# Fitting a nanobody to a Type VI secretion protein

How do you grip a surface that is both oily and polar? The site on this Type VI secretion protein consists of loops in which aromatic and aliphatic side chains lie beside threonines, an aspartate and exposed backbone. A binder must cover the oily parts while offering hydrogen bonds to polar groups that would otherwise face water.

The target sequence: MGSPVSLKGHMHVCPKVDPGPRPHIGGPVISTQQSFVTVDGIPIATVGDTCICTGVPTNDGIASGSTIANINGKSIARQGDPCDHGGKLTQGVPWLTFE

The starting nanobody: EVQLAESGGGLVEPGGSLRLSCAASGRFLVIYKMGWGRQAPGKQRELVATISSSGSTEYVDSVKGRFTISRDNAKNTVYLQMNSLKPEDTAVYYCNAIYLSPTFEIRRSWGQGTQVTVSS

In silico complex, binder last:
């Protein structure tokens, strides 16, 4: 059983709060390291791809992903995979899963 | 794009058996998975069984022990052997495939479906 593959534009949630307070909130994957392998013309996200945190100017990143599937040596990112600020991806392609 | 052709549906009495077949054709680099879903009247389509290119299988709990999925990689064909059929197995059965297109897009295709009716 695997987790649904995440794409550029798929959302993450971010629990981090900067002083002020300034919640990070979360936001979409905005930049992907590869644009070659797609679903509906939308690039598959991989570890190290950039997510925006809409509440702060600092971007988040995808921290880990699939243990068996990669593109150009970067693990495929999936719904539930962690992000660098301590959050996780919340969307994926339900019919396309990898462990 | 991949085209899927199902066959083998029909009317059968409770306790009977049917064997469904589905052949994949068209343009693809690799087929990752093939499988069967079903949709009964008034219900959402549910996945029933899947088989990977390496032969790993998964089944929905309601068919375990009664249904067996298999594939012939040389023919790009998947089979569903359905034994001990029950009225609740009545549905249109759809073949599906998850594949890599020649343009490196990962896609899922569904067939047109084949009717299976289990009634006394």
């Amino acid at each position: 059983m695997g987790s649904p593959v995440s794409l550029k534009g798929h959302m993450h949630v971010c629990p981090k709060v900067d002083p002020g307070p300034r919640p990070h909130i979360g936001g979409p994957v905005i930049s992907t390291q590869q644009s070659f392998v797609t679903v509906d013309g939308i690039p598959i996200a991989t570890v190290g791809d950039t997510c925006i945190c809409t509440g702060v100017p600092t971007n988040d990143g995808i921290a880990s992903g699939s243990t068996i599937a990669n593109i150009n040596g970067k693990s495929i990112a999936r719904q539930g995979d962690p992000c660098d600020h301590g959050g996780k991806l919340t969307q994926g392609v339900p019919w396309l899963t990898f462990e | 794009e991949v085209q899927l052709a199902e066959s083998g549906g029909g009317l059968v009495e409770p306790g009977g058996s049917l064997r469904l077949s589905c052949a994949a054709s068209g343009r693809f680099l690799v087929i990752y998975k093939m499988g069967w879903g079903r949709q009964a009247p008034g219900k959402q389509r549910e996945l029933v069984a899947t088989i990977s290119s390496s032969g790993s299988t998964e089944y929905v709990d309601s068919v375990k022990g009664r249904f067996t999925i298999s594939r012939d990689n040389a023919k790009n064909t998947v089979y569903l052997q359905m034994n001990s059929l029950k009225p609740e197995d009545t549905a249109v059965y759809y073949c599906n495939a998850i594949y890599l297109s020649p343009t490196f897009e990962i896609r899922r295709s569904w067939g047109q479906g084949t009717q299976v009716t289990v009634s006394s």

Residues are numbered sequentially along each chain, without an antibody scheme. The structures are computed, and each change in binding is a prediction rather than a measurement.

The nanobody initially engages the target through its CDR3 loop. Each mutant is made from the best design so far, the current lead, and compared with it.

## 1. R108T

Swapping CDR3's Arg108 for threonine gives a poorer predicted binder. The arginine lies against the target's Trp95, while the mutant cannot be placed with confidence. A short, branched threonine may cover that broad ring less well.

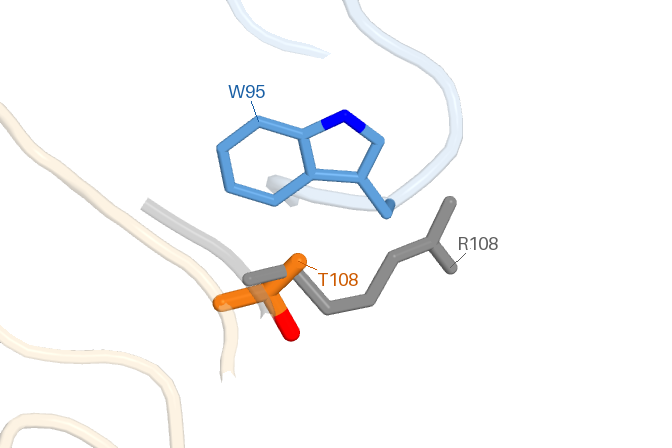
R108T beside target Trp95, with the old side chain gray, the new one orange and the target blue. In every panel, a dashed line is a polar contact in that particular model; a bond that most other predictions lack is treated as absent in the text.

## 2. F104D

With F104D in CDR3, computed binding goes down sharply. Phe104 rests on the target's Phe36 and forms a backbone hydrogen bond with its Thr38. No reliable binding arrangement emerges for aspartate, probably because a small, charged group is a poor partner for an aromatic surface.

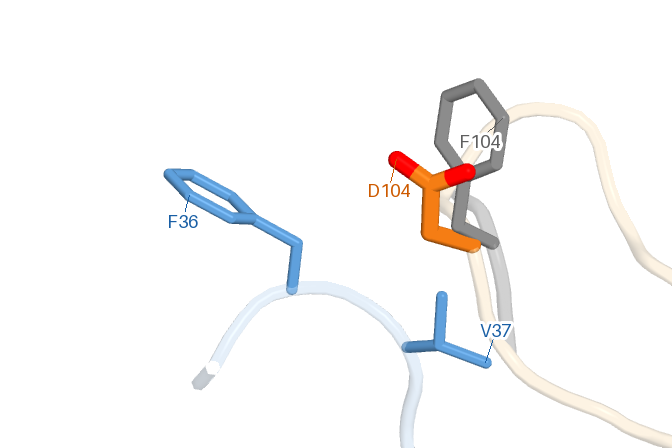
F104D with target Phe36 and Val37.

## 3. I98N and F104L

The CDR3 pair I98N and F104L comes out behind in the prediction. In the current lead, Ile98 touches target Trp95 and Phe104 touches target Phe36, but the mutant's contacts are uncertain. One swap makes an oily side chain polar and the other removes a ring, so either could be responsible.

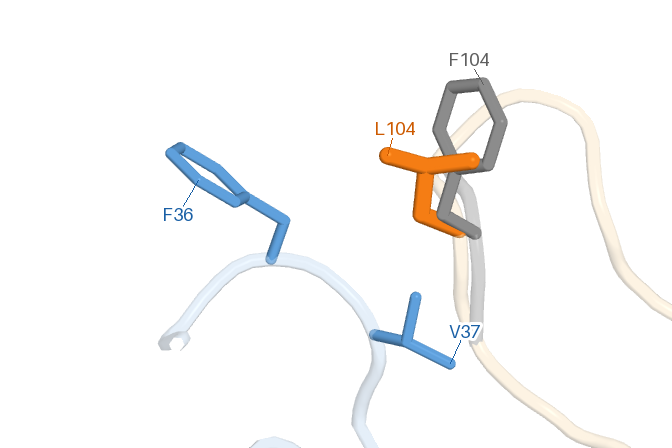
F104L with target Phe36 and Val37.

## 4. I98M

The modelled interaction gets weaker with I98M. Isoleucine sits against target Trp95, whereas methionine yields no dependable placement. Both are hydrophobic, which suggests that shape matters: isoleucine branches close to the backbone and is stiffer than the long methionine chain.

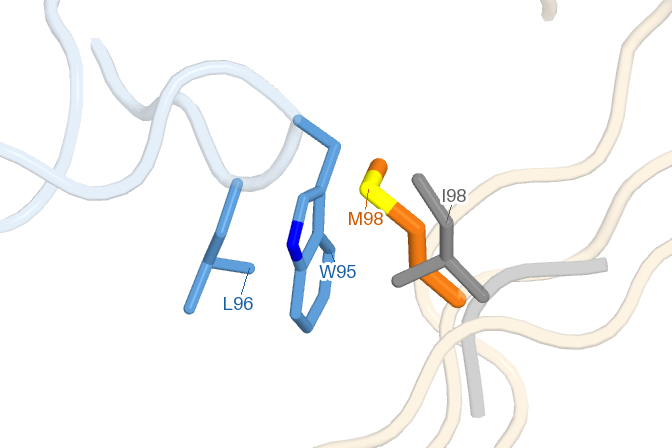
I98M near target Trp95 and Leu96.

## 5. R107P

R107P makes a much poorer predicted binder. CDR3's Arg107 only grazes target Trp95, so that contact hardly explains the drop, and the mutant has no trustworthy pose to inspect. Proline restricts the backbone and may distort the loop between Ile106 and Arg108, both of which touch the target.

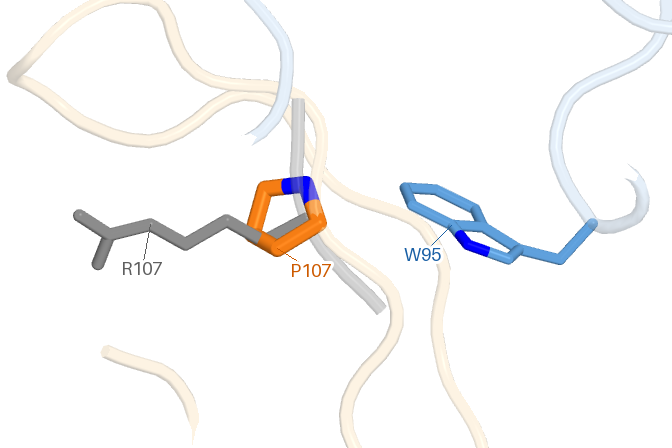
R107P laid onto the earlier design's pose, beside target Trp95.

## 6. I106V

Computed binding goes down with I106V. CDR3's Ile106 nestles among the target's Val37, Trp95 and Leu96, and its backbone pairs with that of target Thr38. How the mutant sits is unclear, but valine is one carbon smaller and plausibly leaves this hydrophobic patch underfilled.

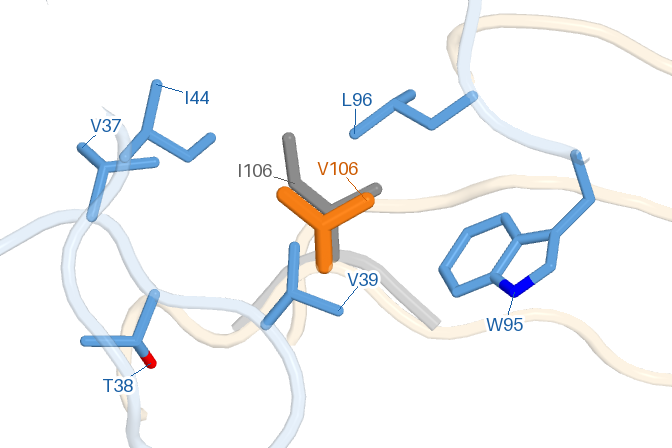
I106V among target Val37, Thr38, Trp95 and Leu96.

## 7. I106F

I106F gives a better predicted binder. Phenylalanine keeps the isoleucine's contacts and backbone bond while also reaching the target's Ile44 and Phe98. The larger ring appears to fill more of the oily space between the two target loops.

Elsewhere, binder Tyr32 gains a hydrogen bond to the backbone of target Thr97, and binder Glu105 loses contact with target Val39. This mutant replaces the starting design as the current lead.

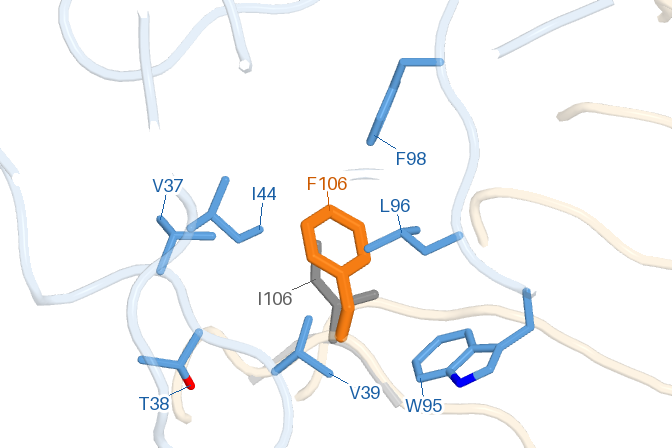
I106F among target Val37, Ile44, Trp95, Leu96 and Phe98.

## 8. E58F

The CDR2 swap E58F leaves computed binding about the same. Glu58 sits near another negative charge, the target's Glu99, while phenylalanine instead touches target Met1. Both partners are at chain ends, where mobility may make contacts count for little. The current lead keeps Glu58.

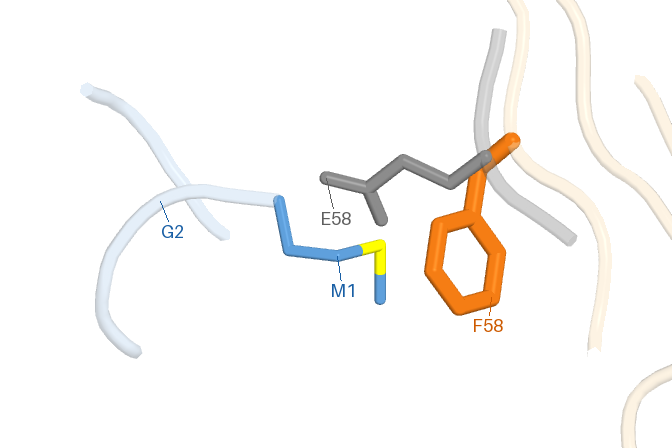
E58F beside target Met1 and Gly2.

## 9. Y32R and F104Y

Together, Y32R in CDR1 and F104Y in CDR3 come out ahead in the prediction. Tyr32 touches the target's Leu96 and Phe98 and hydrogen-bonds to its Thr97 backbone. Arginine, with a long stem and a hydrogen-bonding tip, keeps all but the Leu96 contact. Tyr104 preserves the contact with target Phe36 and the backbone bond to target Thr38, while binder Lys33 loses a hydrogen bond to target Thr97.

These contacts do not explain the gain, and neither swap can be credited alone. Both are carried forward.

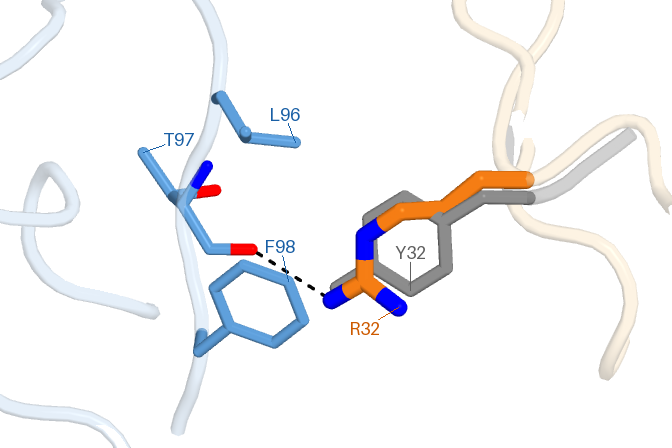
Y32R with target Leu96, Thr97 and Phe98.

## 10. E105D

The modelled interaction gets stronger with E105D in CDR3. Glu105 touches target Asp40 and bonds to its backbone, but also brings two negative charges close together. The shorter aspartate keeps the contact and bond without that close approach. It also rests against target Thr38 and adds hydrogen bonds to that residue and to the backbone of target Gly41.

The charge is unchanged, so the benefit probably comes from placing it better in this polar turn. Binder residues Arg32, Tyr104 and Phe106 also gain contacts with target Leu96, Val37 and Val39, respectively. Asp105 joins the current lead.

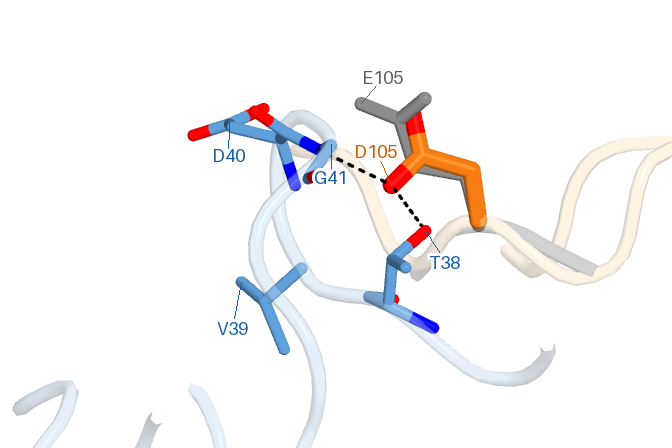
E105D beside target Thr38, Val39, Asp40 and Gly41.

## 11. R108N

R108N comes out roughly level in the prediction. Asparagine lies against target Trp95 as arginine does, suggesting that a positive charge is not essential here. Binder Phe106 also picks up contact with that tryptophan, while binder Asp105 comes close to the like charge of target Asp40. These shifts may offset each other, and Arg108 stays.

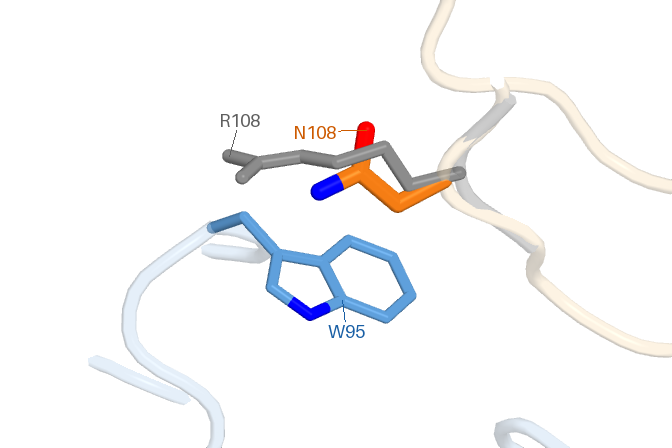
R108N beside target Trp95.

## 12. R32Y and F106I

Restoring two starting residues with R32Y and F106I sends computed binding far down. Tyr32 makes no lasting contact in place of the arginine's hold on target Leu96, Thr97 and Phe98. Ile106 retains the current lead's backbone bonds to target Thr38 and Asp40 and touches target Trp95 and Leu96, but loses the target's Val37, Val39, Ile44 and Phe98. Binder Asp105 also approaches the charge of target Asp40.

The lost hydrophobic coverage is a likely contributor, though the two effects cannot be separated. Neither swap is kept.

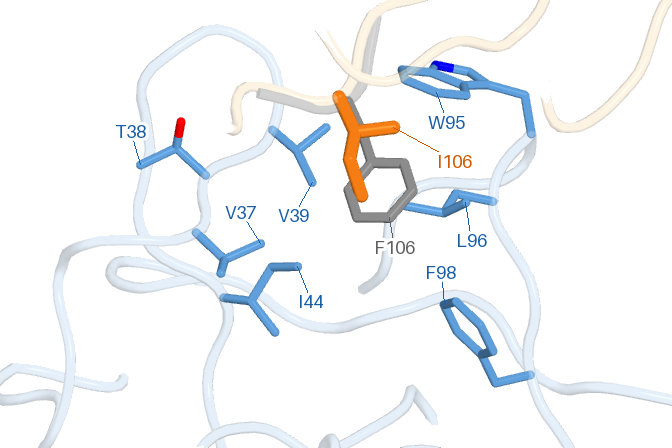
F106I among target Val37, Val39, Ile44, Trp95, Leu96 and Phe98.

## 13. D105H

D105H is a poorer predicted binder. Histidine still touches and hydrogen-bonds to target Thr38, but loses the contact with target Asp40 and the bonds to the target backbone at Asp40 and Gly41. A compact carboxylate seems better able than a ring to accept several hydrogen bonds in this turn.

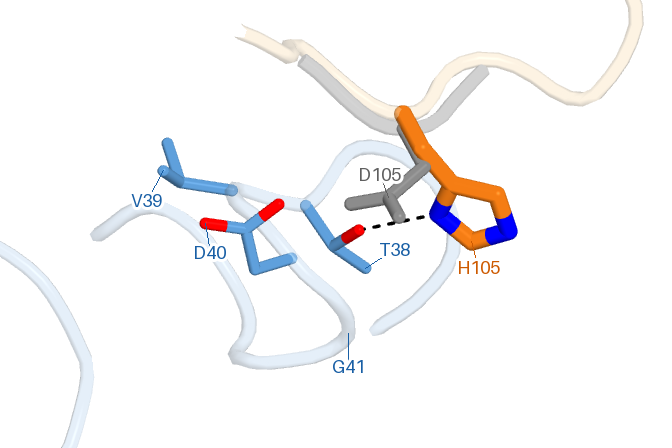
D105H beside target Thr38, Val39, Asp40 and Gly41.

## 14. F106P

With F106P, the modelled interaction gets much weaker. Phe106 spans the hydrophobic patch and pairs with the target backbone at Thr38 and Asp40, while the mutant finds no convincing placement. Proline lacks both the aromatic ring and a backbone NH, so it probably undermines packing and hydrogen bonding at once.

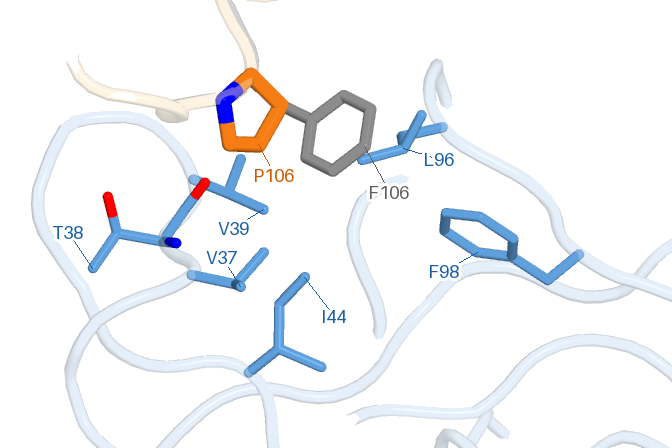
F106P laid onto the earlier design's pose, among target Val37, Thr38, Val39, Ile44, Leu96 and Phe98.

## 15. I98V and F106Y

Computed binding holds about steady with I98V and F106Y. Val98 touches target Trp95 as isoleucine does, and Tyr106 reproduces the phenylalanine's packing and backbone bonds. Each swap preserves the side chain's basic shape, which may be why the pair is tolerated. The current lead is unchanged.

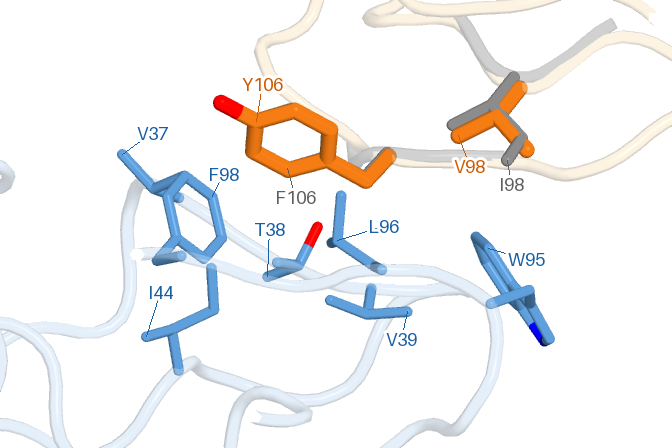
I98V and F106Y with target Val37, Val39, Ile44, Trp95, Leu96 and Phe98.

## 16. I98L

I98L falls behind in the prediction. Both residues touch target Trp95, so the contacts alone offer no explanation. Leucine branches one carbon farther out than isoleucine or valine and, like methionine, may lack the shape this position favors near the backbone.

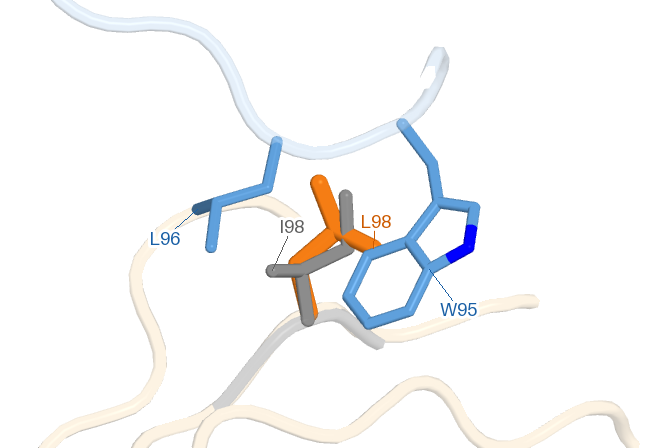
I98L near target Trp95 and Leu96.

## What this target wants from a binder

The best design is mutant 10, which carries Y32R, F104Y, E105D and I106F. It is a far better predicted binder than the starting nanobody, and its interface is modelled with confidence.

Its sequence: EVQLAESGGGLVEPGGSLRLSCAASGRFLVIRKMGWGRQAPGKQRELVATISSSGSTEYVDSVKGRFTISRDNAKNTVYLQMNSLKPEDTAVYYCNAIYLSPTYDFRRSWGQGTQVTVSS

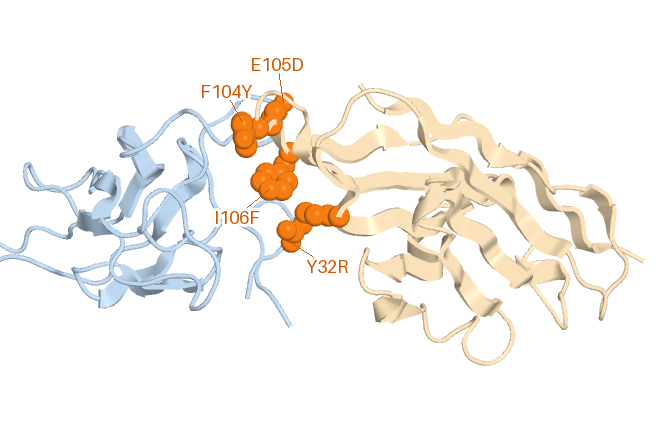
The whole final complex, with the target pale blue, the binder pale orange and the side chains that differ from the start as orange spheres.

The predictions favor a CDR3 that pairs its backbone with target Thr38 and Asp40 and presents an aromatic, an aspartate and another aromatic at positions 104 to 106. Phenylalanine at 106 covers the target's Val37, Val39, Ile44, Leu96 and Phe98, and tyrosine appears tolerated there. Aspartate at 105 suits the polar turn better than glutamate or histidine. At 104, phenylalanine and tyrosine both fit beside the target's Phe36 and Val37.

Around this core, binder positions 98 and 108 cover target Trp95. The predictions favor isoleucine, or perhaps valine, at 98 and accept arginine or asparagine at 108. Binder Arg32 holds the target from Leu96 to Phe98, although its individual benefit is untested.

For stronger predicted binding, avoid proline at 106 or 107, smaller aliphatic side chains at 106, aspartate at 104, methionine or leucine at 98, and threonine at 108.